Designing a minibinder against flagellar basal-body rod protein FlgC

The target is FlgC from Alphaproteobacteria: MIMDAMQISRSGLDVEWQRLQIIAQNLANVDTSKTVTGTSYRALRLVSGPAENFADVVARKGVPVRPTGVKVLGIEAQPGGVRRVYDPNDPQADAKGFVSYPAIDHAGEMTLLIRTSRAYEANLTAMSIAHQMYARALDFGKQA

The starting binder is: VTAQDLKDLLDGLYARVDAFNKMYAKFKKSGTKDDEKEAKKRRKEVLDILIAHINAHPEWHSEQ

Folding the sequences together gives this model.
Amino acid sequence: MIMDAMQISRSGLDVEWQRLQIIAQNLANVDTSKTVTGTSYRALRLVSGPAENFADVVARKGVPVRPTGVKVLGIEAQPGGVRRVYDPNDPQADAKGFVSYPAIDHAGEMTLLIRTSRAYEANLTAMSIAHQMYARALDFGKQA
Amino acid sequence: VTAQDLKDLLDGLYARVDAFNKMYAKFKKSGTKDDEKEAKKRRKEVLDILIAHINAHPEWHSEQ
Repeated sequence: MIMDAMQISRSGLDVEWQRLQIIAQNLANVDTSKTVTGTSYRALRLVSGPAENFADVVARKGVPVRPTGVKVLGIEAQPGGVRRVYDPNDPQADAKGFVSYPAIDHAGEMTLLIRTSRAYEANLTAMSIAHQMYARALDFGKQA
Repeated sequence: VTAQDLKDLLDGLYARVDAFNKMYAKFKKSGTKDDEKEAKKRRKEVLDILIAHINAHPEWHSEQ
């Protein structure tokens, strides 16, 4: 019960911390143009969802009803690909004079950053509260 | 690292995101190279503190 709340909050912290890293990588690469090799940075996104117990999935019998938290399901390229900017004097320009940059929505990334940071703080607060409740239960001789 | 220390770091991040958003909006209206340069500077400040924040938490991740 208390230990489940701590585990759920910890899983949320792990997911949001990884999302912060993806946001940082996208922001660091906003001006990264296509290289001579023809590759360009593509903005990434974290895909997350409910954590599942492998044994419960395989058995398909009475799956426990209690929450299991969240986990990272994968990392995907964002849709939108690249944006082409006409700059024929740029060394990275192609034969038509266009430079390819990642299609990154700066305002969107900053919005996601704020939401991710708020979710991270909320999970940290929830974990701190659960830890305090666990410590109080031990003081009263209860087991958590 | 305490919950309050982490909250103070996040408040610093929020302030820098706000500064970037204001400068980026100014750049979108003006279109000038100076405003673009200033917006890029604010974005780098956000990135630097975000990386510092990410690096500040490896301890509790390693407890897994």

All structures and binding effects described here are computed, not measured.

What does R to L at position 43, in the binder's second helix, do? Predicted affinity falls relative to the parent, the best design so far. R43 packs against target L27 and V30 and forms a salt bridge with D31. Leucine cannot pair with that charge, which may be why the variant has no reliable pose.

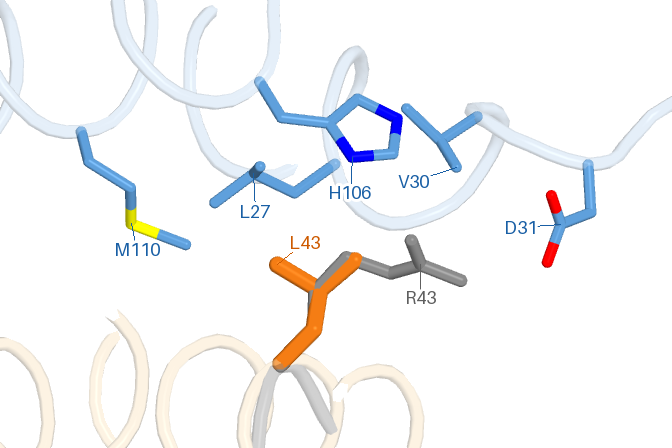
R to L at position 43, overlaid on the parent's pose near target L27, V30 and D31, with the old side chain gray, the new one orange and target residues blue. Throughout, dashed lines are the polar contacts of just the one model drawn; the description keeps to bonds found in a majority of the models.

How does F to M at position 20, in the first helix, fare? It is computed to be unfavorable. F20 rests against target M110, while the methionine variant cannot be placed with confidence. A flexible chain may be a poor replacement for a flat ring.

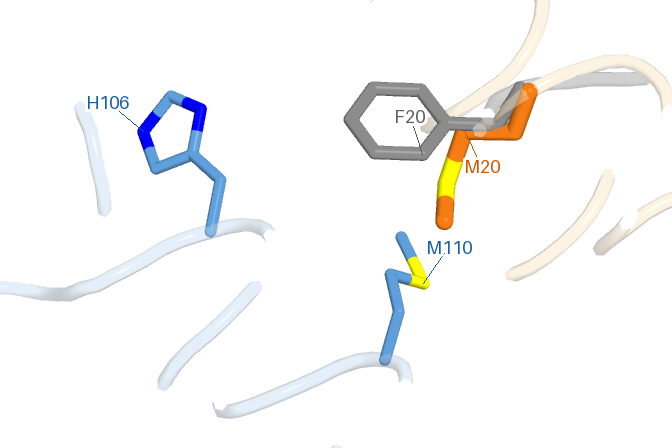
F to M at position 20, overlaid on the parent's pose beside target H106 and M110.

What about N to V at position 21? The substitution is predicted to be harmless, with no clear benefit. Valine packs against target M110, which asparagine only grazes, and binder L6 gains contact with target E121. The parent stays.

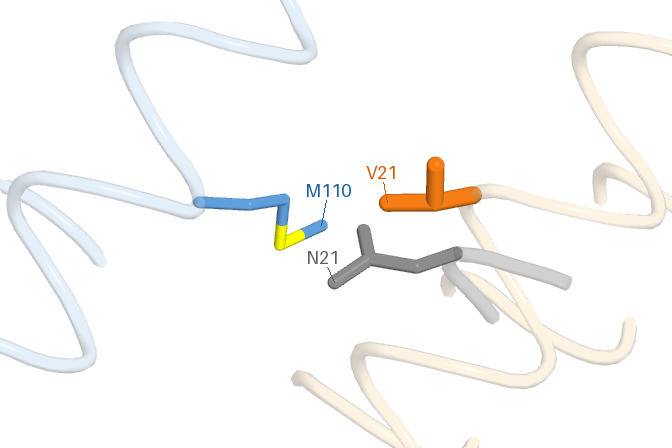
N to V at position 21, beside target M110.

Does E to Q at position 59, late in the second helix, matter? Predicted affinity rises, and this variant becomes the parent. Neither residue touches the target steadily, so removing the charge presumably acts indirectly. Nearby, binder H57 gains contact with target W17, and binder H61 trades W17 for target R10.

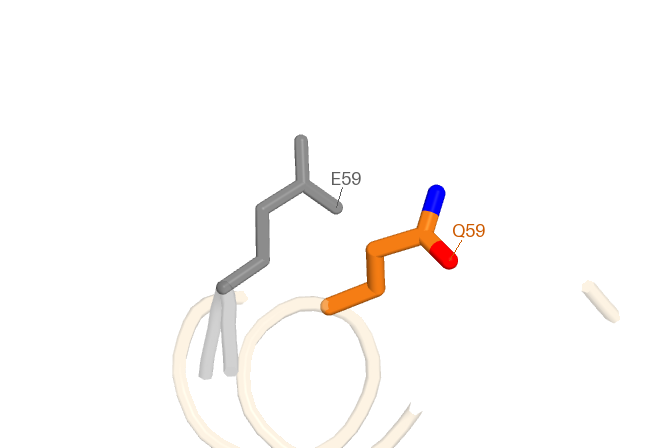
E to Q at position 59, with no target residue close enough to show.

What follows from V to M at position 17? The modelled interface deteriorates sharply. Binder V17 nestles against target M110, L113 and I114. Methionine yields no dependable pose, suggesting that its longer chain does not fit this hydrophobic patch.

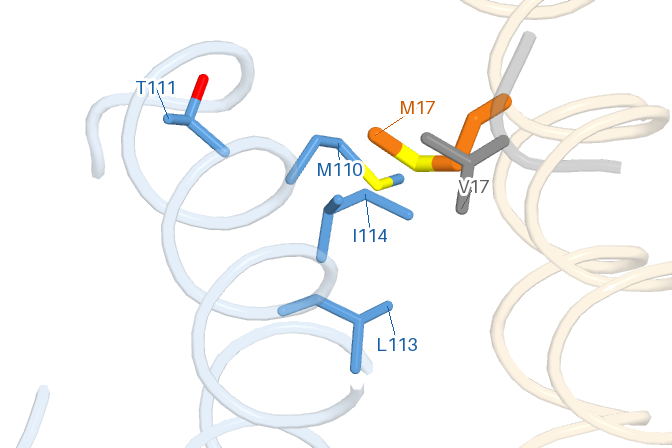
V to M at position 17, among target M110, L113 and I114.

How does L to I at position 47 compare? It is expected to hurt. L47 lies against target A24, L27 and A28, but the variant has no well-defined placement. The two side chains are the same size, so isoleucine's branch next to the backbone is a plausible cause.

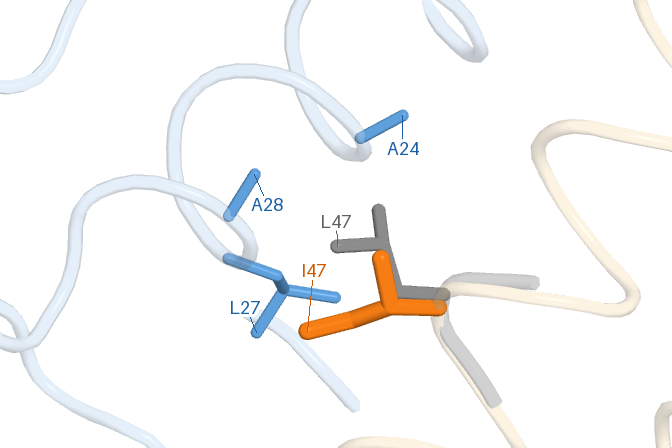
L to I at position 47, near target A24, L27 and A28.

What happens with R to W at position 43? Predicted affinity falls, and the binder's pose becomes uncertain. Tryptophan offers a broad surface that could cover target L27 and V30, but like leucine it lacks the charge that arginine presents to D31.

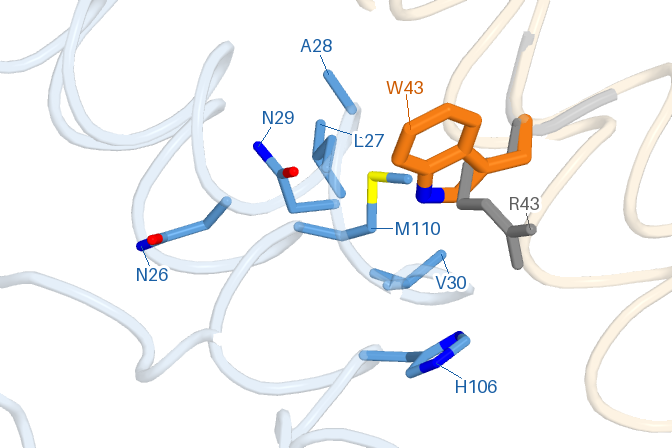
R to W at position 43, overlaid on the parent's pose near target L27, V30 and H106.

And L to I at position 50? This is predicted to be harmful. L50 fits among target L20, I23, A24 and L113, bridging two helices. No trustworthy pose emerges with isoleucine, so the site probably depends on shape as well as hydrophobicity.

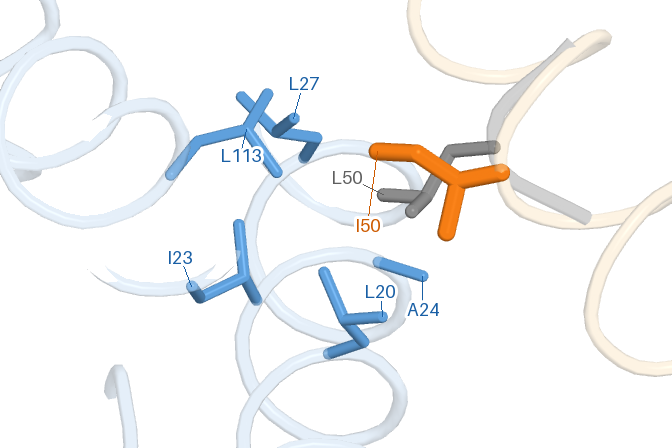
L to I at position 50, among target L20, I23, A24 and L113.

Where does R to F at position 43 lead? It is computed to be unfavorable, with no settled pose. Three hydrophobic replacements now share this outcome, which suggests that arginine's salt bridge to target D31 matters beyond its packing on L27 and V30.

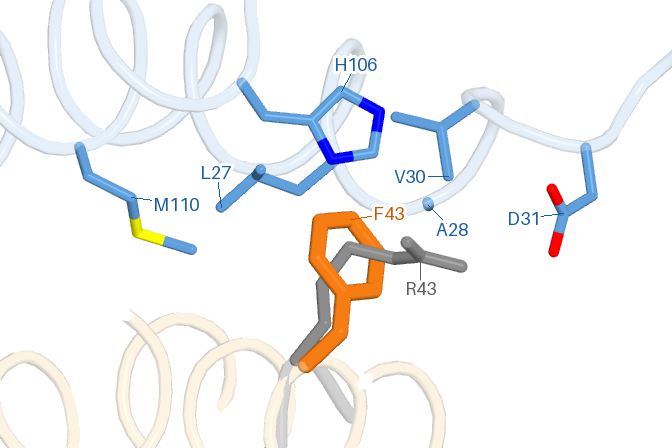
R to F at position 43, overlaid on the parent's pose near target L27, V30 and D31.

What is the effect of K to L at position 33, early in the second helix? The modelled interface deteriorates, and the variant cannot be positioned reliably. K33 has no lasting contact with the target, so the contacts do not explain this result.

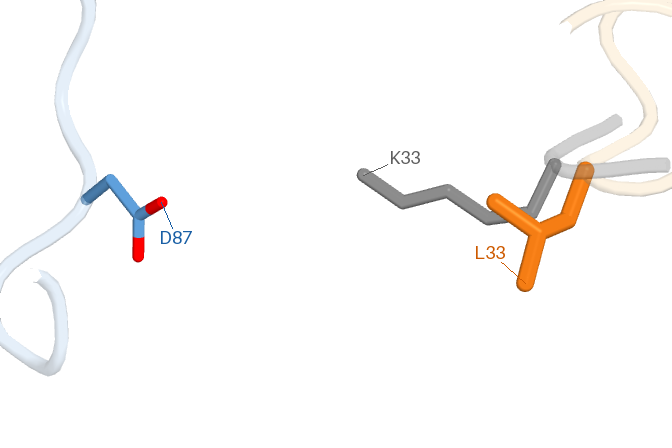
K to L at position 33, with target D87.

How about K to Q at position 7, in the first helix? Predicted affinity falls. Lysine just brushes target E121, and glutamine makes no steady contact. Farther away, binder H57 loses its hydrogen bond and packing with target Y120, and binder H61 leaves target R10. Losing the charge near E121 may contribute.

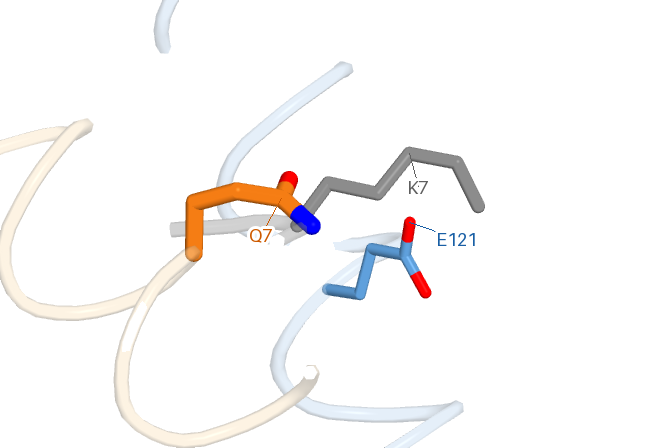
K to Q at position 7, near target E121.

What does L to Y at position 6 change? Predicted affinity stays about level, so the parent is kept. Tyrosine retains leucine's contacts with target Y120 and L124, reaches E121 and hydrogen bonds to the S117 backbone. Binder W60 gains target L124 and M127, while binder Y14 loses packing on S117. More contacts need not mean a better design.

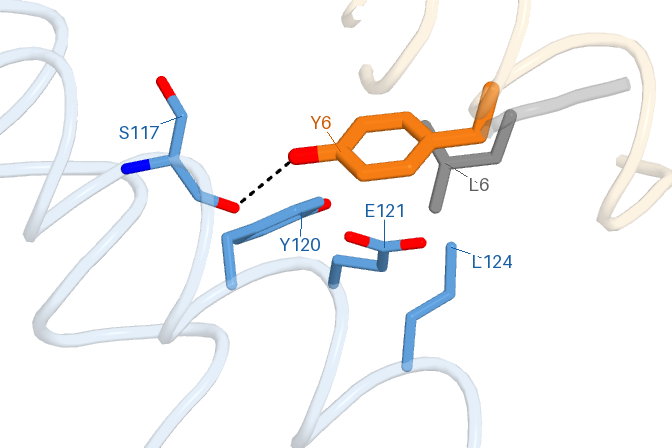
L to Y at position 6, near target S117, Y120, E121 and L124.

What comes of K to F at position 7? The modelled interface improves greatly, and the variant becomes the parent. Where lysine hardly reaches target E121, phenylalanine packs against E121, L124 and T125. The ring plausibly buries surface that lysine and glutamine leave exposed, outweighing the lost charge. Binder L10, Y14 and W60 also gain contact with target S117, R118 and L13, respectively, although binder L47 loses target L27.

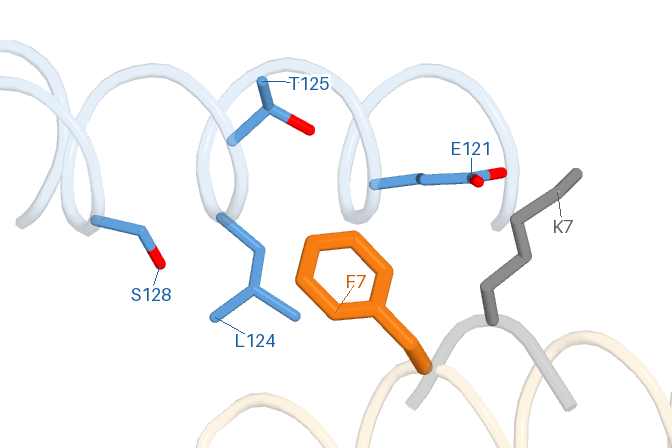
K to F at position 7, beside target E121, L124 and T125.

How does L to F at position 10 turn out? Predicted affinity falls steeply. Phenylalanine keeps leucine's contacts with target S117, Y120 and E121 and adds L20, and binder L47 regains target L27. However, binder Y14 loses its hydrogen bond to the S117 backbone, H53 leaves Y120, and I54 loses its backbone hydrogen bond to target W17. The bulkier ring may push its neighbors out of place.

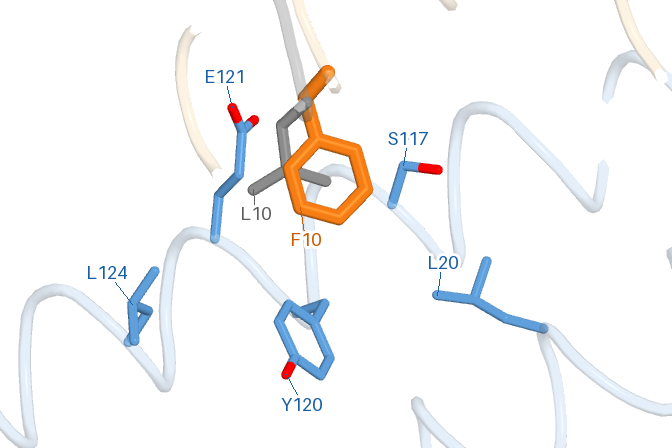
L to F at position 10, among target L20, S117, Y120 and E121.

What about L to H at position 6? It is computed to be strongly unfavorable. Both residues touch target L124, but polar histidine is probably a poorer partner for it. Binder L10 also loses target Y120. Binder R43 and L47 gain contact with target L27, and binder D11 no longer sits near the like-charged E121, yet these changes do not compensate.

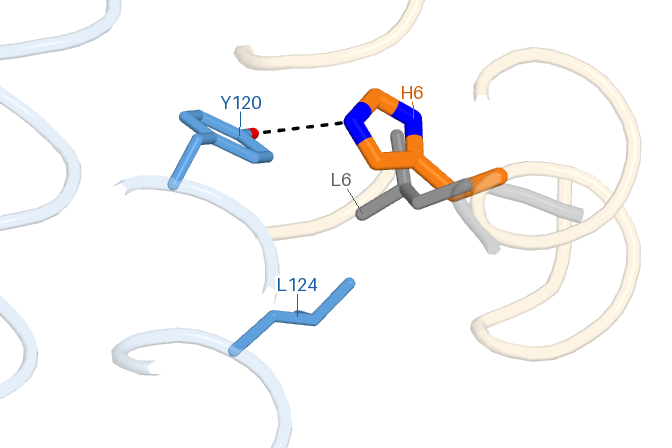
L to H at position 6, near target Y120 and L124.

What results from F to I at position 20? It is expected to hurt badly. In this parent, F20 covers target H106 and M110, whereas isoleucine gives no convincing pose. Together with the methionine variant, this points to a need for the aromatic ring.

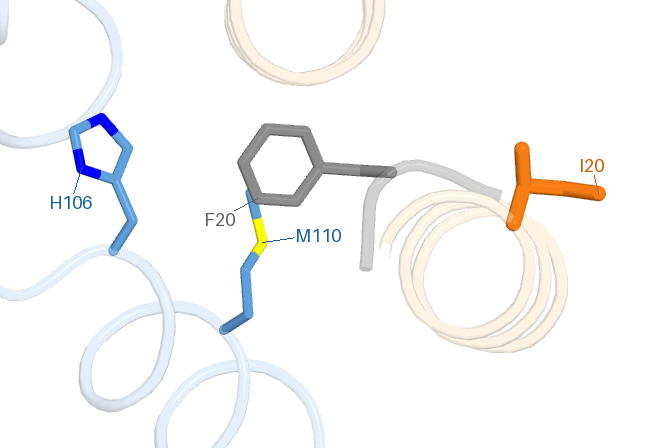
F to I at position 20, overlaid on the parent's pose beside target H106 and M110.

How does P to A at position 58 fare? It is predicted to be helpful and is carried forward. Proline only skims target Y120, whereas alanine packs against target W17. Removing proline's backbone constraint may let this end of the helix settle there. Binder L47 recovers target L27, while binder L10 loses S117.

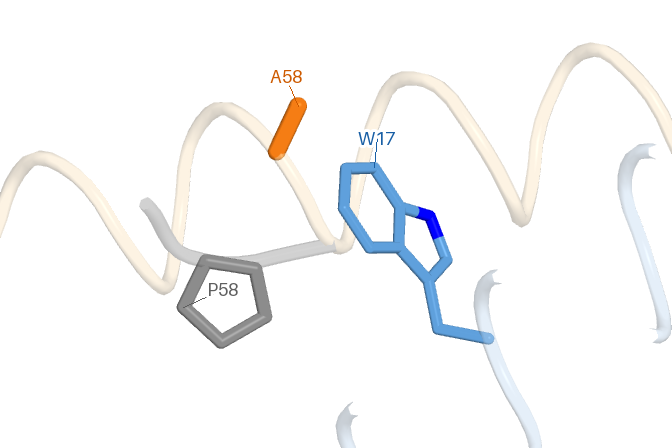
P to A at position 58 beside target W17, with the parent overlaid on the variant's pose.

And L to W at position 6? The modelled interface deteriorates severely. Tryptophan keeps leucine's contact with target L124 and adds Y120, but binder W60 loses target L13 and L124, perhaps crowded out. Tyrosine was tolerated here, though in a parent without F7, so ring size may not be the whole explanation.

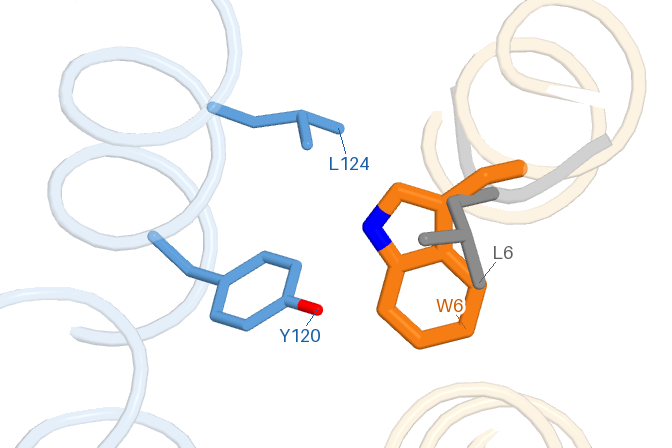
L to W at position 6, near target Y120 and L124.

The best design combines E to Q at position 59, K to F at position 7 and P to A at position 58. Its modelled interface is confidently placed and far better than that of the starting binder.

Its sequence is: VTAQDLFDLLDGLYARVDAFNKMYAKFKKSGTKDDEKEAKKRRKEVLDILIAHINAHAQWHSEQ

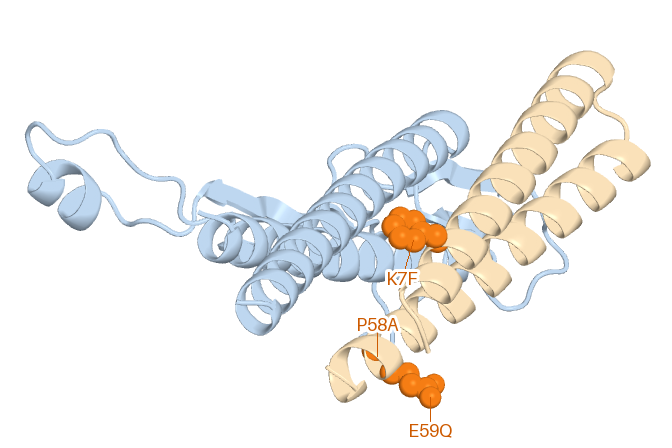
The final complex, with the target pale blue, the binder pale orange and the substituted side chains as orange spheres.

For this target, the predictions favor a mostly hydrophobic face with closely fitted side chains. On the binder's first helix, they favor phenylalanine at position 7 against target E121 and L124, with leucines at 6 and 10 alongside. Compact V17 suits target M110, L113 and I114, and aromatic F20 suits H106 and M110. Binder Y14, never varied, hydrogen bonds to target E121 and the S117 backbone.

On the second helix, they favor arginine at 43 for target D31, leucines at 47 and 50 along the target helix bearing L20, A24 and L27, and alanine at 58 against target W17. Glutamine is preferred to glutamate at 59, despite making no steady contact. Binder I54, H57 and W60, also untested, extend the interface over target L13, W17, Y120 and L124.

The predictions argue against hydrophobic replacements at 43, isoleucine at 47 or 50, methionine or isoleucine at 20, added bulk at 10 or 17, histidine or tryptophan at 6, glutamine at 7 and leucine at 33.